Mutations in an antibody Fv against probable cold shock protein A

Target, probable cold shock protein A: MPQGTVKWFNEEKGFGFITPDDGGKDLFVHFSAITGSTGFRTLQENQRVQFEVQASDRGPQAASVSVI

Starting Fv: VH: QVQLVQSGAEVKKPGASVKVSCKASGYTFTDYFINWMRQAPGQGLEWMGWIFVLFEETKYADKFQGRVTFTLDTSISTAYMELSRLRSDDTAVYYCARDNVKGTTGMEYWGQGTLVTVSS VL: DVVMTQSPLSLPVTLGQPASISCRSSQSLLDNGGNTYLHWYLQKPGQSPQLLIYKTSNRASGVPDRFSGSGSGTDFTLKISRVEAEDVGVYYCMQSSPDLSTFGQGTKLEIK

Computed backbone of the complex, before any changes:
Amino acid sequence: MPQGTVKWFNEEKGFGFITPDDGGKDLFVHFSAITGSTGFRTLQENQRVQFEVQASDRGPQAASVSVI
Amino acid sequence: QVQLVQSGAEVKKPGASVKVSCKASGYTFTDYFINWMRQAPGQGLEWMGWIFVLFEETKYADKFQGRVTFTLDTSISTAYMELSRLRSDDTAVYYCARDNVKGTTGMEYWGQGTLVTVSS
Amino acid sequence: DVVMTQSPLSLPVTLGQPASISCRSSQSLLDNGGNTYLHWYLQKPGQSPQLLIYKTSNRASGVPDRFSGSGSGTDFTLKISRVEAEDVGVYYCMQSSPDLSTFGQGTKLEIK
Repeated sequence: MPQGTVKWFNEEKGFGFITPDDGGKDLFVHFSAITGSTGFRTLQENQRVQFEVQASDRGPQAASVSVI
Repeated sequence: QVQLVQSGAEVKKPGASVKVSCKASGYTFTDYFINWMRQAPGQGLEWMGWIFVLFEETKYADKFQGRVTFTLDTSISTAYMELSRLRSDDTAVYYCARDNVKGTTGMEYWGQGTLVTVSS
Repeated sequence: DVVMTQSPLSLPVTLGQPASISCRSSQSLLDNGGNTYLHWYLQKPGQSPQLLIYKTSNRASGVPDRFSGSGSGTDFTLKISRVEAEDVGVYYCMQSSPDLSTFGQGTKLEIK
């Protein structure tokens, strides 16, 4: 599973970006793509995450994002 | 100096559309949210939605979904709000405002407002 | 929908006296590690709104320390310790979340 680091996440707006470990472009992450949480769907700057890459109309996005 | 300068007042007939511009200066346009609000004469503020400039991600308030569109021209650091199928109760001053991704979240910088009058 | 209700709607105050404005939400606002996205704005006569307080209690740049914000859950308060003539205008609270943002109806502060 790809891994990366949360660049920033704005919980007020419900989205942010992940910097992939493989040096690819930063990936958009919507709060609805965050998994494994029983509470608020949010991320923190510099958190380590694993994710899948999902195609979208606006290009690749992060999916099934979880903190590791 | 951060500035948001909006287009001038407009008078429209019911059923028409209006497009209000918001030209930004003094900061990196792509790194921020632009919110849109309106204020009917003698009334309170009403949030219409936002756009995140870099990714063109939008959120529209449910009341305006299907009638409002936010667009951008990043080559001139300008955001646009277009409202279609205008009614007389769309008469208001329309504002753009910049919001941060971190830190001072909240709309610290506002445009001067654009009066849109819809009259039959 | 989240409804934000301000009280009072009209607030006449004597210069130099304190003022307090209440803002109540119809639902508990999201609190994520001490981050409740409840903001306060002042619209002075003939001007665009200006940010006073962000995230419940943080003063925006250039806002005098006589302004303070507090609250949690559904109940929020803006206080002015000593009202000055320049404080005249309409005060709005605003909640913000991924789903929607909502302003209160406004509180008109006047010098009596």

The site combines an aromatic patch on the target's strands (Trp8, Phe15, Phe17, Phe28) with a charged loop (Glu11, Glu12, Lys13), flanked by Phe40 and Arg58. VH covers the patch, and both chains meet the loop. Binder residues carry the label VH or VL, and numbering is sequential along each chain. All structures, and all gains, losses and neutral effects, are computed rather than measured. Each mutant is compared with the template, the best design so far.

VH Phe55Trp enlarges a CDR-H2 ring that rests on target Phe17, Phe28 and Arg58. The predicted effect on affinity is beneficial, and the mutant becomes the template. Tryptophan keeps those contacts, reaches target Gly59 and adds a backbone hydrogen bond to Arg58. Its broader ring probably covers this edge of the patch more fully.

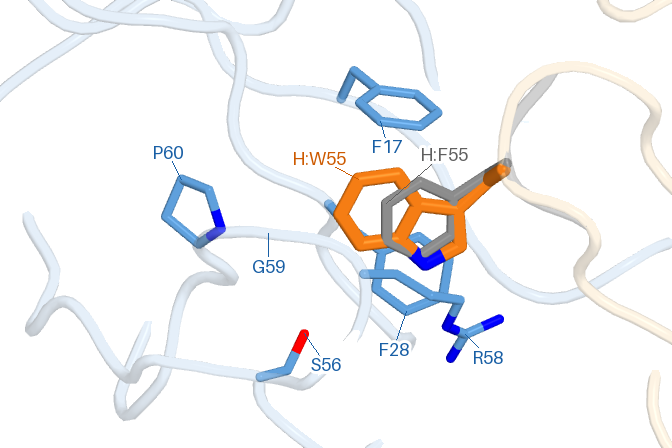
VH Phe55Trp, with the old side chain in gray, the new one in orange, and target residues including Phe17, Phe28, Arg58 and Gly59 in blue. Dashes in these pictures mark polar contacts in a single prediction; the text follows the consensus of the predictions, so the two can differ.

VL Tyr37Arg replaces a CDR-L1 tyrosine that hydrogen-bonds to target Glu11 and lies against Glu11 and Glu12. Following this mutation, the complex shows greatly impaired predicted binding, and the template stays. Arginine touches only target Glu12. Opposite charge apparently cannot replace a well-placed ring and hydroxyl.

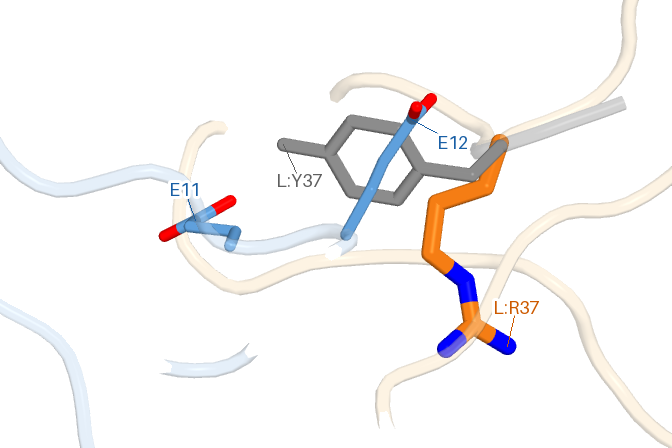
VL Tyr37Arg beside target Glu11 and Glu12.

VH Val101Leu lengthens a CDR-H3 residue that touches target Trp8 and makes a backbone hydrogen bond to Asn10. Should it be adopted, the target is expected to be held more weakly, so valine stays. Leucine keeps both interactions, but VH Asn100 loses its backbone bond to target Asn10, and VH Trp55 leaves target Gly59. The extra bulk may shift the loop.

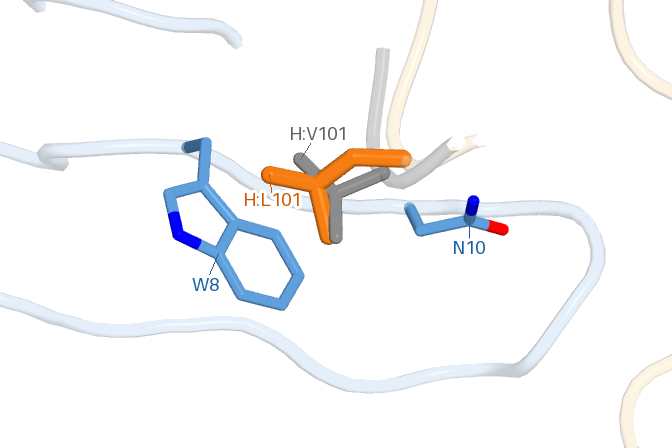
VH Val101Leu beside target Trp8 and Asn10.

VH Lys102Tyr replaces a CDR-H3 lysine that forms a salt bridge with target Glu45. As modelled, this mutant may well bind far less tightly than the template, and it is dropped. Tyrosine lies against target Trp8, while the salt bridge and the contact between VH Trp55 and target Gly59 disappear. A rigid ring probably fits here less easily than a flexible, charged chain.

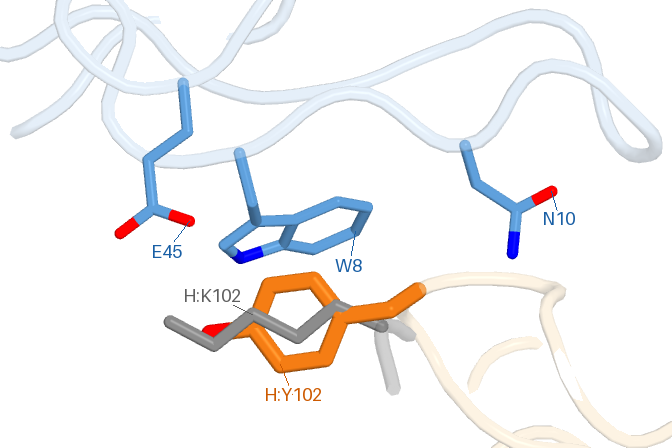
VH Lys102Tyr with target Trp8, Asn10 and Glu45.

VH Glu57Leu changes a CDR-H2 glutamate that touches target Phe15 and Phe28 and forms a salt bridge with Arg58. The mutation is worth a look because it leaves predicted binding about the same, and the template stands. Leucine keeps both aromatic contacts without the bridge, and VH Trp55 loses target Gly59. Nonpolar packing may compensate for the lost charge pair.

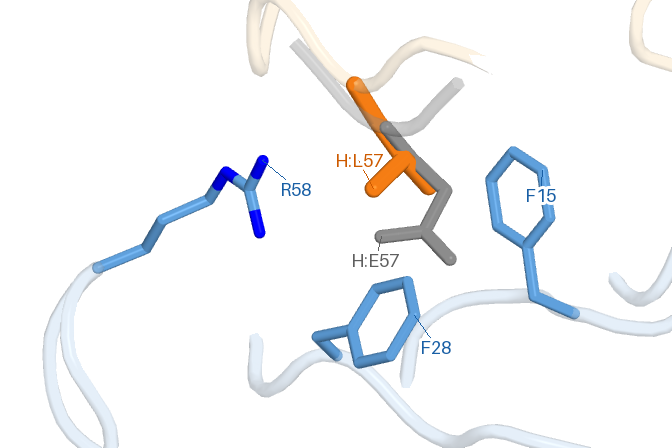
VH Glu57Leu with target Phe15, Phe28 and Arg58.

VH Phe33Val shrinks a CDR-H1 residue that, in the template, touches target Asn10, Lys13 and Phe15. The computed effect on affinity is beneficial, and valine is carried forward. It retains target Lys13 and Phe15, and VH Asp99 now packs against Lys13, although VH Lys102 loses its bridge to target Glu45. The smaller side chain may let target Lys13 settle against VH Asp99, its salt-bridge partner.

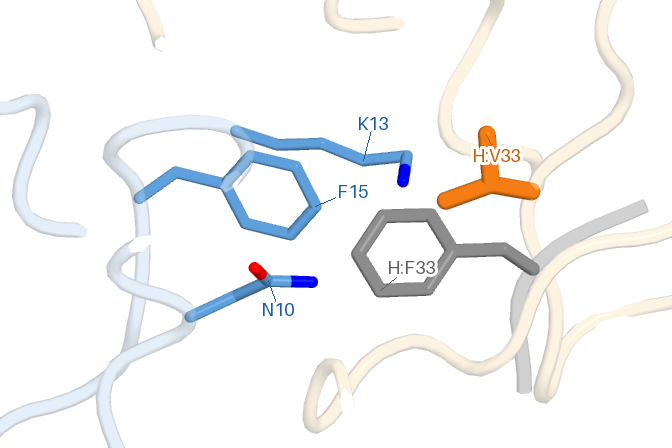
VH Phe33Val with target Asn10, Lys13 and Phe15.

VL Asp31Leu replaces a CDR-L1 aspartate close to the likewise negative target Glu11. Following this mutation, the complex shows improved predicted binding, and leucine joins the template. It nestles against target Glu11 and Phe40. New hydrogen bonds link VL Asn32 to the target Phe40 backbone and the VL Gly33 backbone to target Glu11, while VH Trp55 reaches target Pro60. Relief of repulsion and added packing probably both contribute.

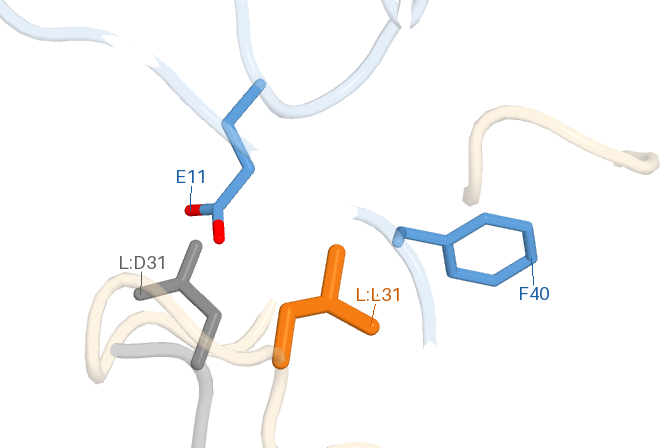
VL Asp31Leu beside target Glu11 and Phe40.

VH Trp55Arg replaces the ring now spanning target Phe17, Phe28, Arg58, Gly59 and Pro60. Should it be adopted, the target is predicted to be held far more weakly, so tryptophan stays. Arginine hydrogen-bonds to target Arg58 and Gln61 but gives up Phe17, Gly59 and Pro60. VL Pro98 and VL Asp99 also lose target Phe40. The new polar bonds seem a poor exchange for broad ring packing.

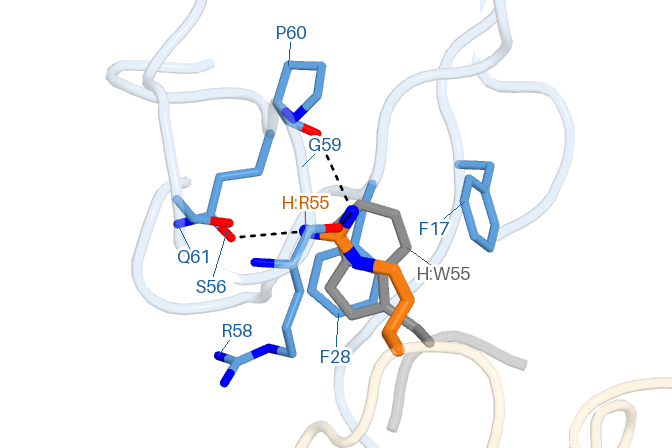
VH Trp55Arg with target Phe17, Phe28, Arg58, Gly59, Pro60 and Gln61.

VH Phe52Ile changes a CDR-H2 ring seated among target Trp8, Phe15 and Phe17. Taken alone, this mutant is expected to bind far less tightly than the template, and it is set aside. Isoleucine reaches only target Phe15, and VH Trp55 loses target Gly59 and Pro60. A short, branched side chain probably cannot span the three aromatics.

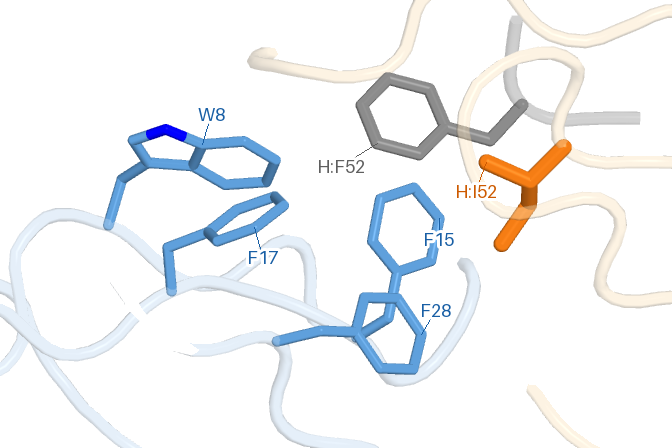
VH Phe52Ile with target Trp8, Phe15, Phe17 and Phe28.

VL Leu31Tyr puts a ring in place of the leucine touching target Glu11 and Phe40. It merits a look because it greatly impairs predicted binding, and leucine is retained. Tyrosine touches only target Glu11. The hydrogen bonds gained with leucine disappear, as does the contact of VH Trp55 with target Pro60. The ring is probably too bulky for CDR-L1 to stay seated.

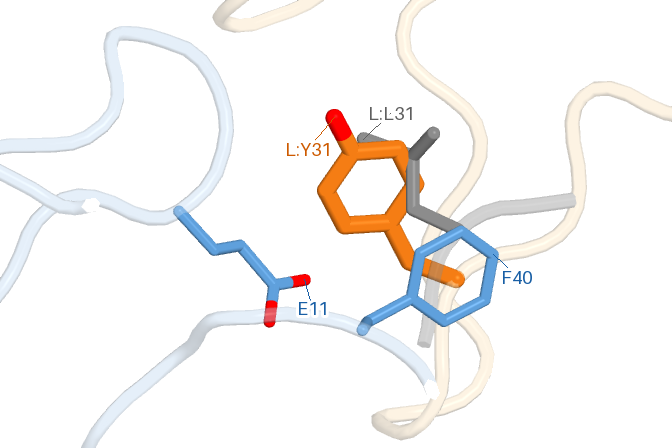
VL Leu31Tyr beside target Glu11 and Phe40.

VL Tyr37Lys returns to the tyrosine that hydrogen-bonds to target Glu11 and lies against Glu11 and Glu12. The predicted effect on affinity is detrimental, and the template is unchanged. Lysine keeps only target Glu12, VL Gly33 loses its bond to target Glu11, and VH Trp55 leaves target Pro60. VH Asp99 no longer sits near the like charge of target Glu12, but that apparently does not offset losing Glu11.

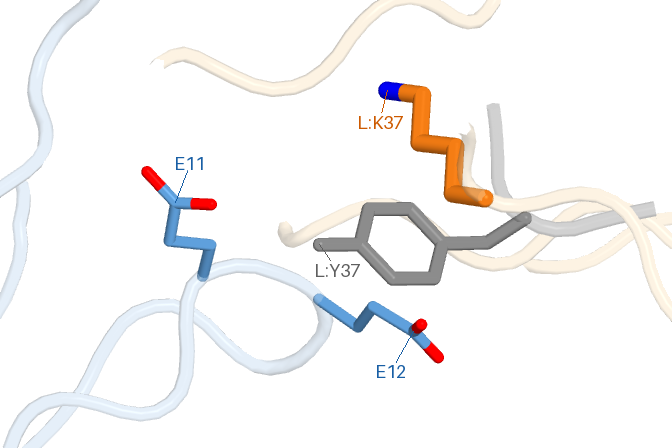
VL Tyr37Lys beside target Glu11 and Glu12.

VH Lys102Trp replaces a lysine that now rests on target Trp8. Following this mutation, the modelled complex shows greatly impaired binding, so lysine stays. Tryptophan only grazes target Asn10, while VH Trp55 loses target Pro60 and VL Asp99 loses target Phe40. Because the template already lacks the bridge to target Glu45, poor fit of the ring is the likelier cause.

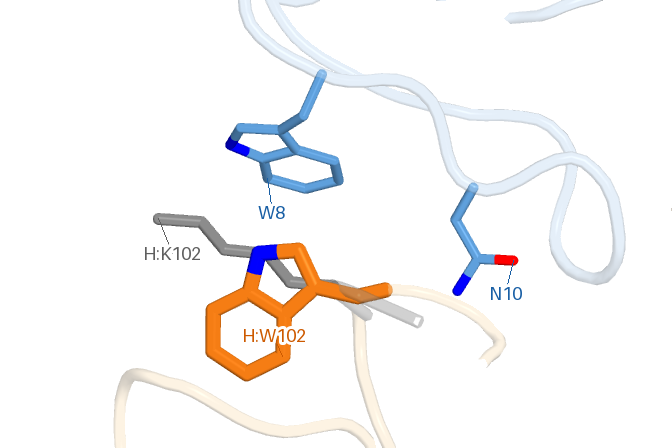
VH Lys102Trp beside target Trp8 and Asn10.

VH Glu57Arg reverses the charge of a residue that touches target Phe28 and pairs with Arg58. Were it adopted, the predicted hold on the target would be far weaker, so glutamate remains. Arginine keeps target Phe28 and gains packing and a hydrogen bond with His30, but loses the salt bridge. Since leucine loses that bridge at little cost, the likely problem is a long, positive side chain near target Arg58.

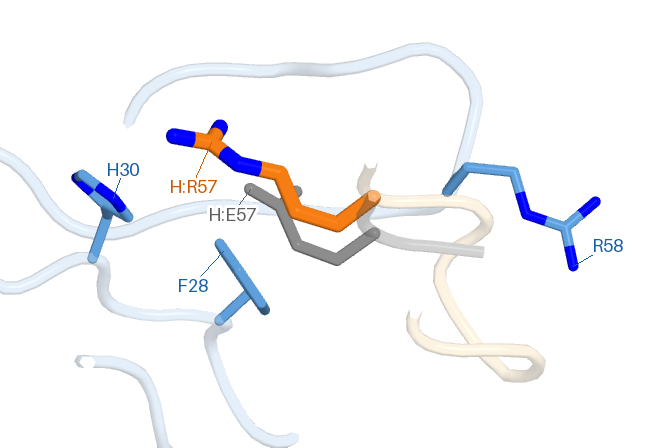
VH Glu57Arg with target Phe28, His30 and Arg58.

VH Lys102Tyr is tried again on the current template, where the lysine contacts target Trp8. By prediction, this mutant may well bind far less tightly, and it is not kept. Its placement on the target is too uncertain for contacts to explain the result, though the outcome agrees with the other aromatic replacements here.

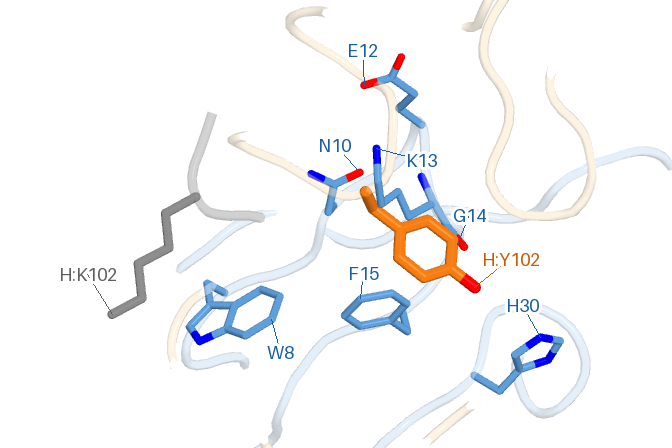
VH Lys102Tyr laid onto the template's pose, with target residues including Trp8, Asn10, Glu12 and Phe15.

VH Phe52Trp enlarges the ring that touches target Trp8, Phe15 and Phe17. It is instructive because it greatly impairs predicted binding, and phenylalanine stays. Tryptophan keeps all three contacts and adds target Phe28, but VH Trp55 loses target Gly59 and Pro60 while regaining a backbone bond to Arg58. The larger ring may displace its neighbour.

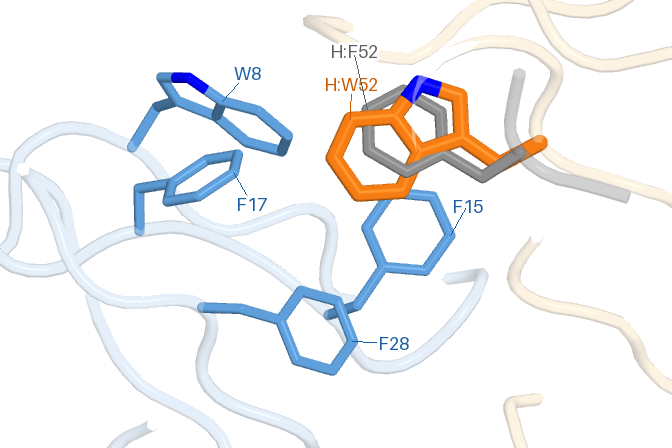
VH Phe52Trp with target Trp8, Phe15, Phe17 and Phe28.

The best design carries VH Phe33Val, VH Phe55Trp and VL Asp31Leu. It is predicted to bind far better than the starting Fv, and its interface is modelled with confidence.

Final Fv: VH: QVQLVQSGAEVKKPGASVKVSCKASGYTFTDYVINWMRQAPGQGLEWMGWIFVLWEETKYADKFQGRVTFTLDTSISTAYMELSRLRSDDTAVYYCARDNVKGTTGMEYWGQGTLVTVSS VL: DVVMTQSPLSLPVTLGQPASISCRSSQSLLLNGGNTYLHWYLQKPGQSPQLLIYKTSNRASGVPDRFSGSGSGTDFTLKISRVEAEDVGVYYCMQSSPDLSTFGQGTKLEIK

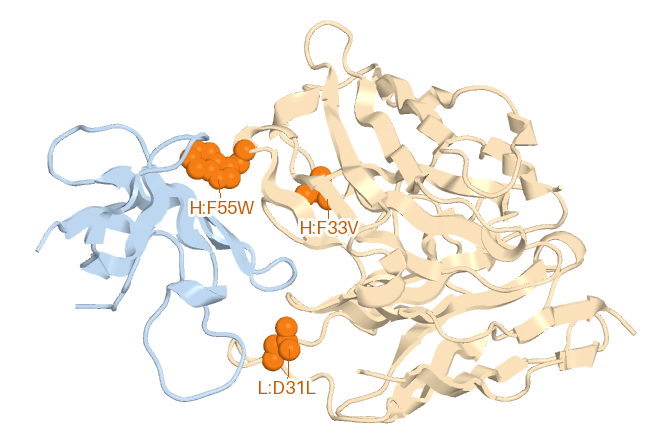
The whole final complex, with the target in pale blue, the binder in pale orange, and VH Val33, VH Trp55 and VL Leu31 as orange spheres.

On the target's aromatic patch, the predictions favor rings of the appropriate size: phenylalanine at VH 52 and tryptophan at VH 55, alongside the untested VH Trp50. They prefer compact valines at VH 33, by target Lys13, and at VH 101, by target Trp8. Flexible lysine suits VH 102, and either glutamate or leucine serves at VH 57. Around target Glu11 they favor tyrosine at VL 37 and leucine at VL 31, which also reaches target Phe40. VH Asp99, VL His39, VL Ser96 and VL Pro98 hold the charged loop too, but are not varied.

The predictions disfavor aromatics at VH 102, arginine at VH 55 or VH 57, positive residues at VL 37, aspartate or tyrosine at VL 31, leucine at VH 101, and isoleucine or tryptophan at VH 52. Overall, they favor a close fit that preserves neighbouring contacts over added bulk or charge.